# Designing a nanobody against a Microbulbifer PepSY domain

A tryptophan, the only one in the target sequence, sat on a strand at the binding site, among hydrophobic side chains and a scattering of acidic ones. The target was a PepSY domain-containing protein from Microbulbifer, and the binder was a nanobody. Every structure and binding outcome here was computed, and none came from an experiment.

Target sequence: MKPINKLILATIAATAIHPAIADEKPPPGAMALSTVLTKLEQQGFTPIVEVDLDKGRWKVEAYKGDQKHELEVDPNSAEILSDKPDS

Starting nanobody: QVQLQESGGGLVQAGGSLRLSCAASGGTSSLLTMAWFRQAPGKAREFAAGINLVLGITDYEDSVKGRFTISRDNAKNTMYLQMNSLKPEDTAVYYCAASTAIKLPIRDIRDKINYWGKGTQVTVSS

Structure prediction before any mutation:
Amino acid sequence: MKPINKLILATIAATAIHPAIADEKPPPGAMALSTVLTKLEQQGFTPIVEVDLDKGRWKVEAYKGDQKHELEVDPNSAEILSDKPDS
Amino acid sequence: QVQLQESGGGLVQAGGSLRLSCAASGGTSSLLTMAWFRQAPGKAREFAAGINLVLGITDYEDSVKGRFTISRDNAKNTMYLQMNSLKPEDTAVYYCAASTAIKLPIRDIRDKINYWGKGTQVTVSS
């Protein structure tokens, strides 16, 4: 990470301290994953081929048309925070 | 963390049936996929059956399709494998496996498995 500042490091440190239990969970108050996936399908992302929890966000690989996309999705709102073509 | 305990293995004659159980305990709310893998003597551990805990989708290795049925009891955090019409080639150690990820097709889940049980022996005599 080239641009390092204290705010970024403090944010990383806070998230790193929390996983002391070595257990990955959605944030408190997150909507059910089935609801998140249904909302993605309603936006044309189907079929869904992979779902991981990564740094408090759903990382979803899904097709839209013939293109595979890698999505980062907010567990609380189902908002797509990042959408990139995947291979 | 998550612990997986298999039961229901044993010796059965060809054509018979067994029901395997896998009880999951610990931080099980993070689990999204459960599966059965099996390892025959001298062979690699291979996918047999799997279930997606969110979507309810199942998948089966071709040689067991139609004979094996995977299911779950959400209230007990328990997965089952009903094995019917057993053949000698089904002889293996059967391992319960669990993942915090979804992968479709489920048969490709192996590299995402976070937890393995100790295994239960199934022996099918001819």
């Amino acid at each position: 990470m080239k641009p390092i500042n204290k705010l970024i490091l403090a944010t990383i440190a806070a998230t790193a301290i929390h996983p002391a239990i070595a257990d990955e969970k959605p944030p408190p108050g997150a909507m059910a994953l089935s609801t998140v996936l249904t909302k993605l399908e309603q936006q044309g992302f189907t079929p869904i081929v992979e779902v991981d929890l990564d740094k408090g966000r759903w990382k979803v690989e899904a097709y839209k048309g013939d293109q595979k996309h890698e999505l980062e999705v907010d567990p609380n709102s189902a908002e797509i925070l990042s959408d990139k073509p995947d291979s | 963390q998550v612990q997986l305990q298999e039961s229901g293995g044993g010796l059965v004659q060809a054509g018979g049936s067994l029901r395997l159980s896998c009880a999951a305990s610990g931080g099980t709310s993070s689990l999204l996929t459960m599966a059965w893998f099996r390892q025959a003597p001298g062979k690699a551990r291979e996918f047999a059956a799997g279930i997606n805990l969110v979507l309810g989708i199942t998948d089966y290795e071709d040689s067991v399709k139609g004979r094996f049925t995977i299911s779950r009891d959400n209230a007990k955090n328990t997965m089952y494998l009903q094995m019917n019409s057993l053949k000698p080639e089904d002889t293996a150690v059967y391992y319960c496996a669990a993942s915090t990820a979804i992968k479709l097709p489920i048969r490709d889940i192996r590299d995402k498995i976070n937890y393995w049980g100790k295994g239960t022996q199934v022996t099918v005599s001819s």

Residues are numbered sequentially along each chain, without an antibody numbering scheme. At the start, the binder's L32 (CDR1) rested against the target's tryptophan, W58, and its L33, while the binder's V54 (CDR2) lay against the target's helical L33 and S34. In CDR3, I102 and L104 formed backbone hydrogen bonds with V51 and V49 of a target strand. The binder's S30 hydrogen-bonded to target D23, and its K112 formed salt bridges with target E50 and D52.

Each trial made one mutation in the parent, the best nanobody up to that point, and was compared with it.

## Trial 1: L55V

With L55V, predicted binding weakened sharply. The binder's L55, in CDR2, had only grazed L37 on the target helix. Valine is shorter and branches next to the backbone, but the variant had no reliable pose from which to read a cause.

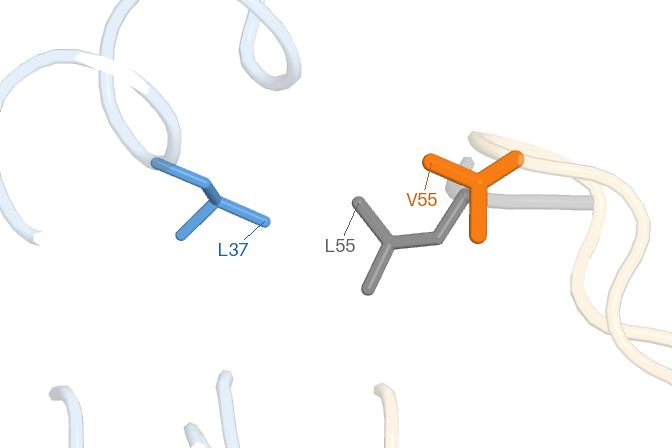
L55V beside target L37, with the old side chain gray, the new one orange and target residues blue, as throughout the close-ups. Throughout, dashed lines are the polar contacts of just the one model drawn; only those that persist from model to model count as bonds in the text.

## Trial 2: L55Y

The mutation modeled here was L55Y, and it appeared to impair binding severely. A bulky aromatic ring replaced the leucine at the edge of target L37, and again no dependable pose emerged. The starting design was kept.

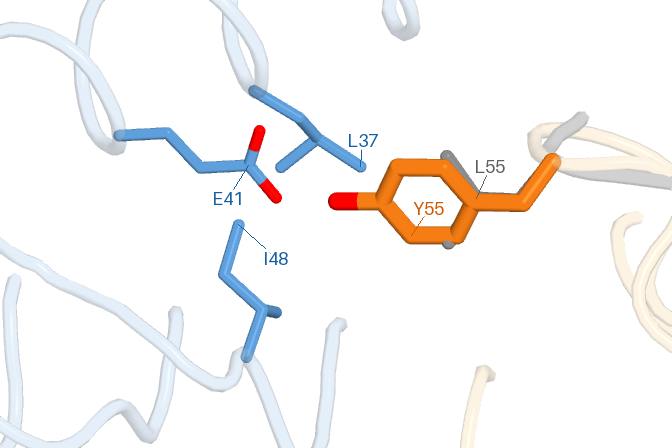
L55Y laid onto the earlier design's pose, with target L37, E41 and I48.

## Trial 3: K103H

The predicted effect of K103H was weaker binding. Both lysine and histidine at this CDR3 position merely brushed target V49 and E50, so the contacts did not explain the loss. Histidine's shorter reach and mostly neutral charge may have suited the nearby glutamate less well.

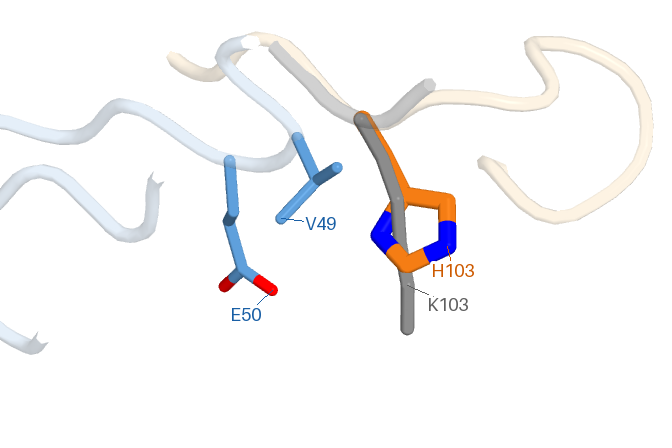
K103H with target V49 and E50.

## Trial 4: L55S

The L55S variant showed poorer predicted binding. Serine gave up leucine's faint touch on target L37, and the binder's neighboring V54 lost its contact with target L33. The binder's K103 gained packing and a salt bridge with target E50, but these apparently did not make up for reduced hydrophobic contact with the helix.

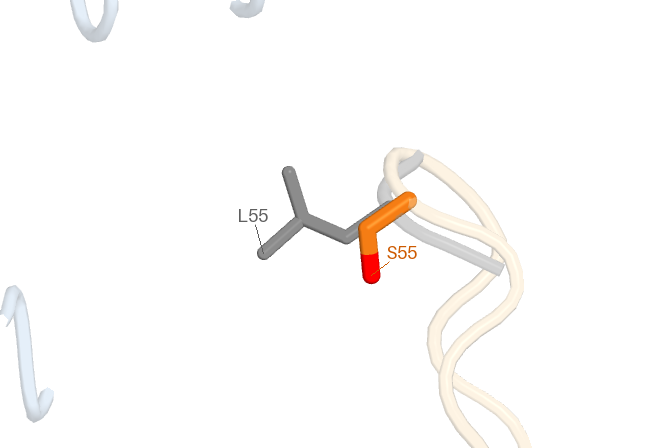
L55S, with the old binder laid onto the new pose and no target residue near enough to draw.

## Trial 5: K103T

Put simply, K103T was predicted to make the binder hold the target far less tightly. Threonine removed the long, positively charged side chain beside target V49 and E50. The complex could not be modeled with confidence, so any role for the missing charge remained an inference.

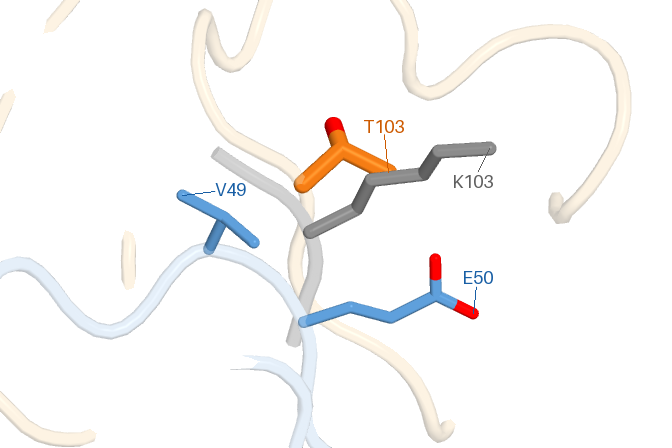
K103T with target V49 and E50.

## Trial 6: A101S

With A101S in place, the modeled binder engaged the target better than the parent did. Alanine at this CDR3 position had made only glancing contact with target V51 and D52, whereas serine hydrogen-bonded to D52. The added hydroxyl probably helped by giving that carboxylate a partner for very little extra bulk. This variant became the parent.

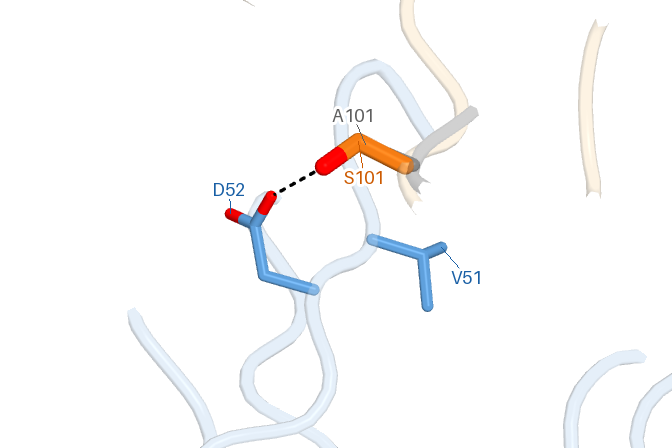
A101S with target V51 and D52, the old binder laid onto the new pose.

## Trial 7: T33Q

With T33Q, computed binding improved greatly. Neither threonine nor glutamine at this CDR1 position kept a steady contact with the target, so direct contacts could not account for the gain. An effect on the shape of the binder's loops was possible but unproven. T33Q was carried forward alongside A101S.

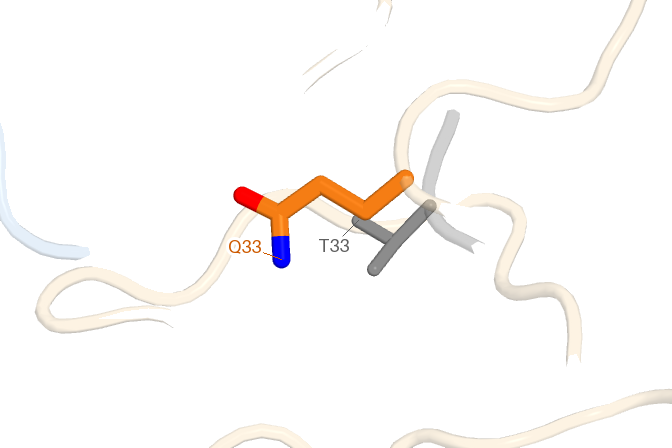
T33Q, with no target residue near enough to draw.

## Trial 8: L55Y

Modeled in the new parent, L55Y appeared to impair binding badly. The binder's L55 now packed against target L37. Tyrosine kept that contact and added a hydrogen bond to target E41, but the binder's V54 lost its hold on target L33, as it had with serine. Leucine's size and shape seemed to seat CDR2 on the helix better than smaller or larger replacements did.

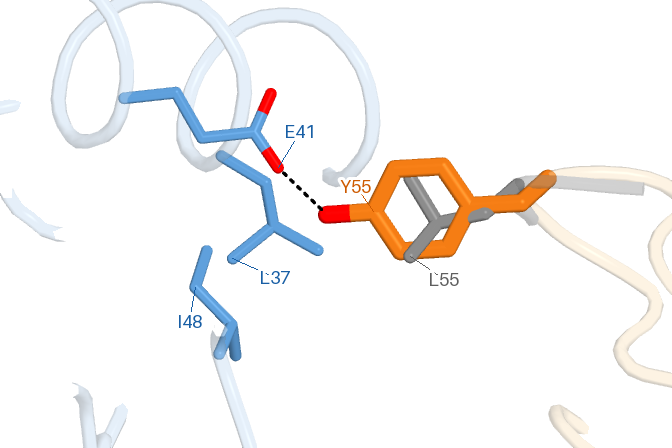
L55Y with target L37, E41 and I48.

## Trial 9: K112M

The expected effect of K112M was that binding became neither stronger nor weaker. The CDR3 lysine had lain against target E50 and formed salt bridges with E50 and D52, while methionine kept only the packing. Those bridges evidently added little in this parent, perhaps because exposed charges can also be satisfied by water. The parent kept its lysine.

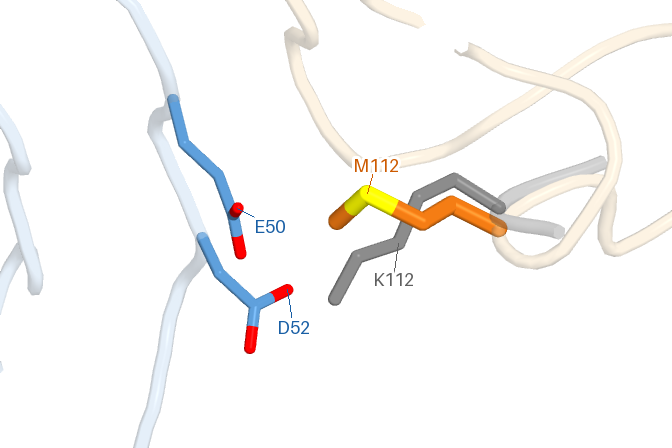
K112M with target E50 and D52.

## Trial 10: S101R

The S101R variant showed better predicted binding. Serine's hydrogen bond to target D52 gave way to salt bridges with both E50 and D52, plus packing against D52. Arginine's long side chain and broad positive tip seemed well matched to this acidic pair.

The binder's K112 lost its bridge to target D52, but its T100 and Y115 both settled against target D23, with Y115 adding a hydrogen bond. These contacts may have shared in the gain. The variant became the parent.

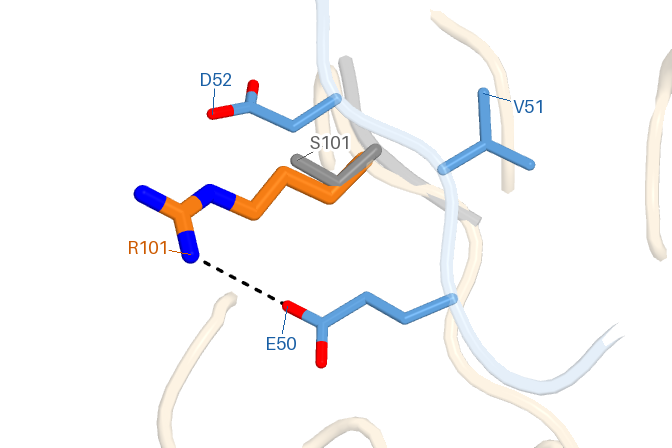
S101R with target E50, V51 and D52.

## Trial 11: I102F

I102F was expected to make the binder stick much less tightly. Phenylalanine preserved isoleucine's backbone hydrogen bond and packing with target V51, and also reached target L37. However, the binder's L32 came off target W58, its L55 came off target L37, and its K103 lost a salt bridge to target E50. The larger ring probably crowded the interface at the expense of all three CDRs.

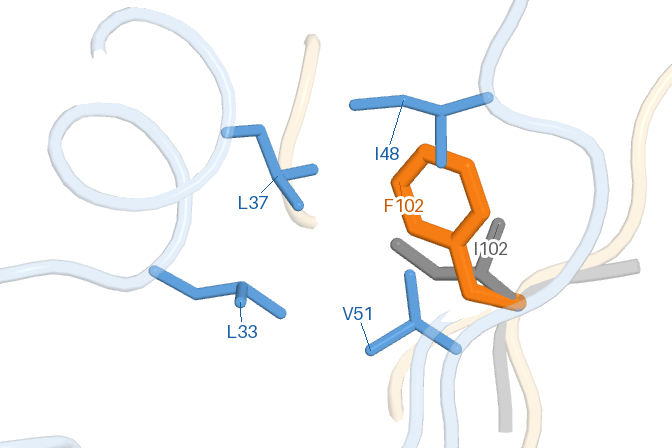
I102F with target L33, L37, I48 and V51.

## Trial 12: Y115F

With Y115F in place, the target was predicted to be engaged less well than by the parent. The CDR3 tyrosine had packed against target D23 and hydrogen-bonded to it. Phenylalanine made no lasting contact, and the binder's T100 also left D23. Because the two rings differ only by a hydroxyl, that group probably anchored this patch.

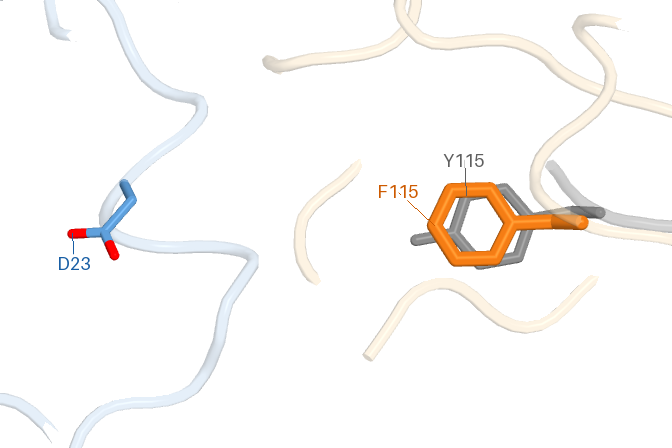
Y115F with target D23.

## Trial 13: L104I

With L104I, modeled binding weakened. The backbone hydrogen bond to target V49 survived, but the side-chain packing that leucine had made there disappeared. Isoleucine has the same atoms and branches closer to the backbone, which suggested that shape mattered here as well as hydrophobicity.

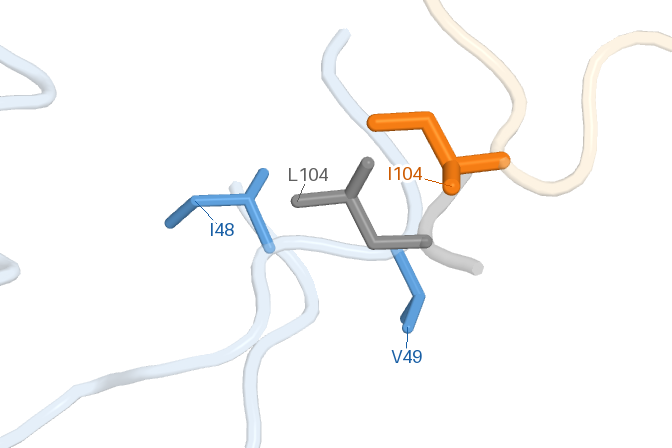
L104I with target I48 and V49.

## Trial 14: R101D

In the model, R101D appeared to impair binding drastically. Arginine had bridged target E50 and D52, and the aspartate variant gave no trustworthy pose. Repulsion from placing a negative charge beside two carboxylates was a plausible cause.

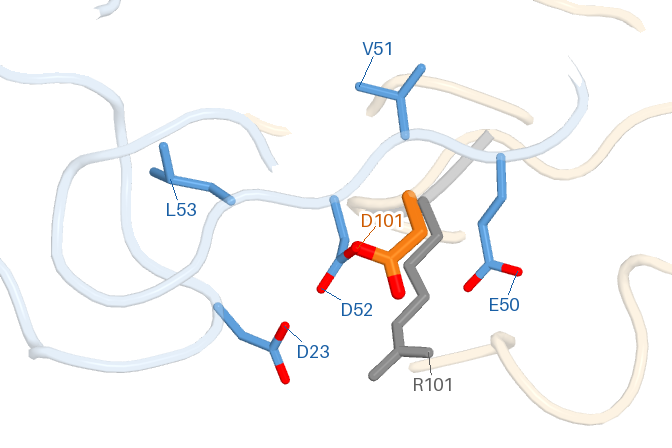
R101D with target D23, E50, V51, D52 and L53.

## Trial 15: K103V

The computed effect of K103V was weaker binding. In this parent, lysine both packed against target E50 and formed a salt bridge with it, and valine retained only the packing. Together with the histidine and threonine results, this suggested a preference for a long, positive side chain.

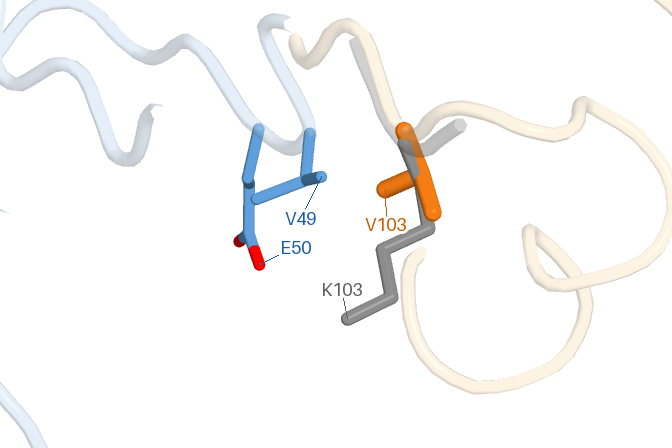
K103V with target V49 and E50.

## Trial 16: S30M

The S30M variant showed poorer computed binding. The CDR1 serine had nestled against target D23 and hydrogen-bonded to the backbone of target E24. Methionine instead lay along target E24, K25 and P26, and the binder's T100 lost contact with D23. The broader packing apparently could not replace the small hydroxyl's fit.

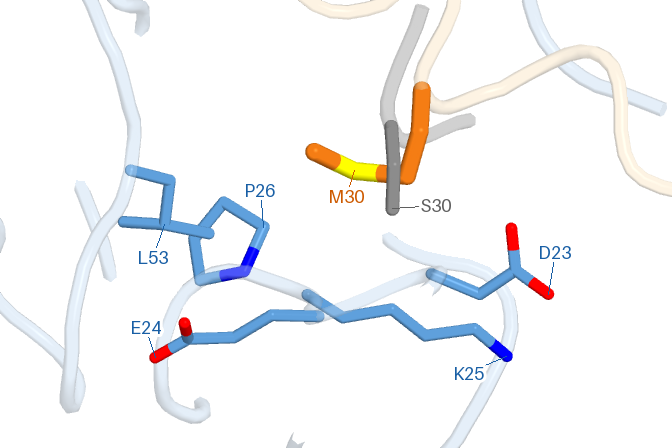
S30M with target D23, E24, K25, P26 and L53.

## Trial 17: R101N

In short, R101N was predicted to loosen the binder's grip greatly. Asparagine still packed against target D52 but lost both salt bridges, and the binder's T100 slipped off target D23. Unlike serine, it made no hydrogen bond to D52, so polarity alone seemed insufficient at this position.

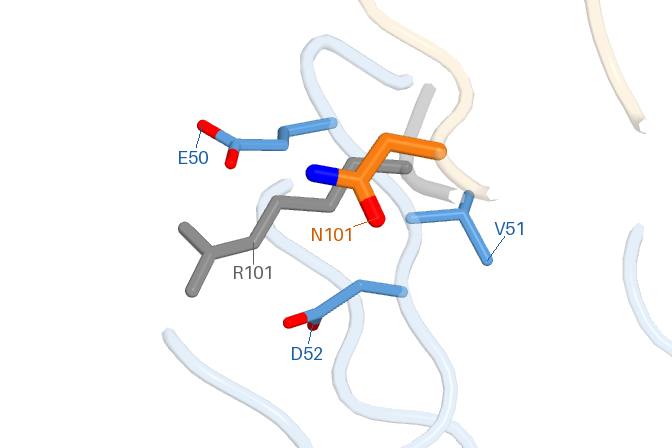
R101N with target E50, V51 and D52.

## Trial 18: S30D

With S30D in place, the modeled binder engaged the target far worse than the parent did. Aspartate traded serine's contacts with target D23 and E24 for packing against K25, and the pose shifted. The binder's L32 lost target W58, while its T100 and Y115 lost their packing on target D23. The acidic loop probably repelled the new charge, and aspartate, like methionine, lacked serine's hydroxyl.

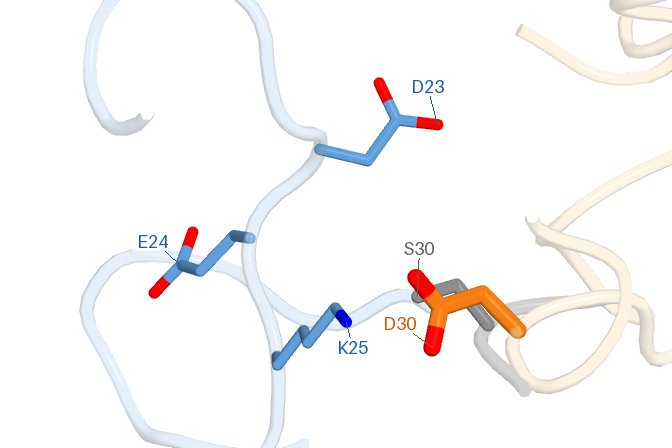
S30D with target D23, E24 and K25.

## The final design

The best design overall came from trial 10 and differed from the start by T33Q+A101R, the arginine having arrived by way of serine. It was predicted to bind far better than the starting nanobody, with a confidently modeled interface.

Final nanobody: QVQLQESGGGLVQAGGSLRLSCAASGGTSSLLQMAWFRQAPGKAREFAAGINLVLGITDYEDSVKGRFTISRDNAKNTMYLQMNSLKPEDTAVYYCAASTRIKLPIRDIRDKINYWGKGTQVTVSS

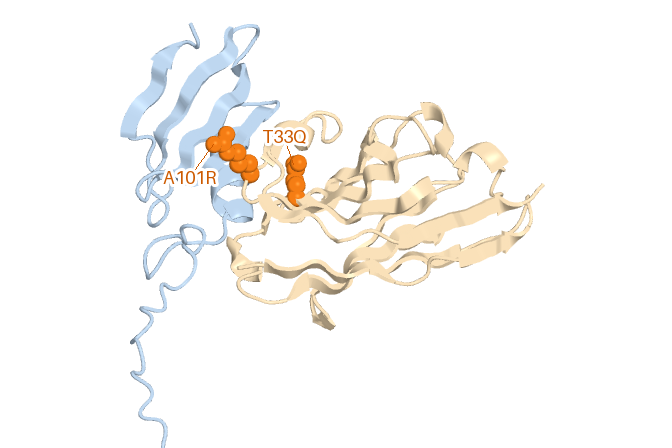
The whole final complex, with the target pale blue, the binder pale orange and the side chains changed from the start as orange spheres.

## What this target wants from a binder

Along the target strand, the predictions favored backbone pairing backed by closely fitted aliphatic side chains, with the binder's I102 on target V51 and its L104 on target V49. The binder's L32, V54 and L55 covered the target's W58, L33, S34 and L37. Of those three, only position 55 was varied, and leucine suited it best.

Facing target E50 and D52, the models favored long, positive side chains in the binder's R101 and K103, while the charge at binder position 112 looked dispensable in the one parent tested. The target's D23 and E24 were best met by the hydroxyls of the binder's Y115 and S30. Glutamine at binder position 33 was strongly favored, for reasons the contacts did not reveal.

The predictions argued against acidic residues at binder positions 30 and 101, aromatic bulk at 55 and 102, and substitutions that removed the favored charges, hydroxyls or leucine shapes. They gave little reward to a new contact that displaced those already around it.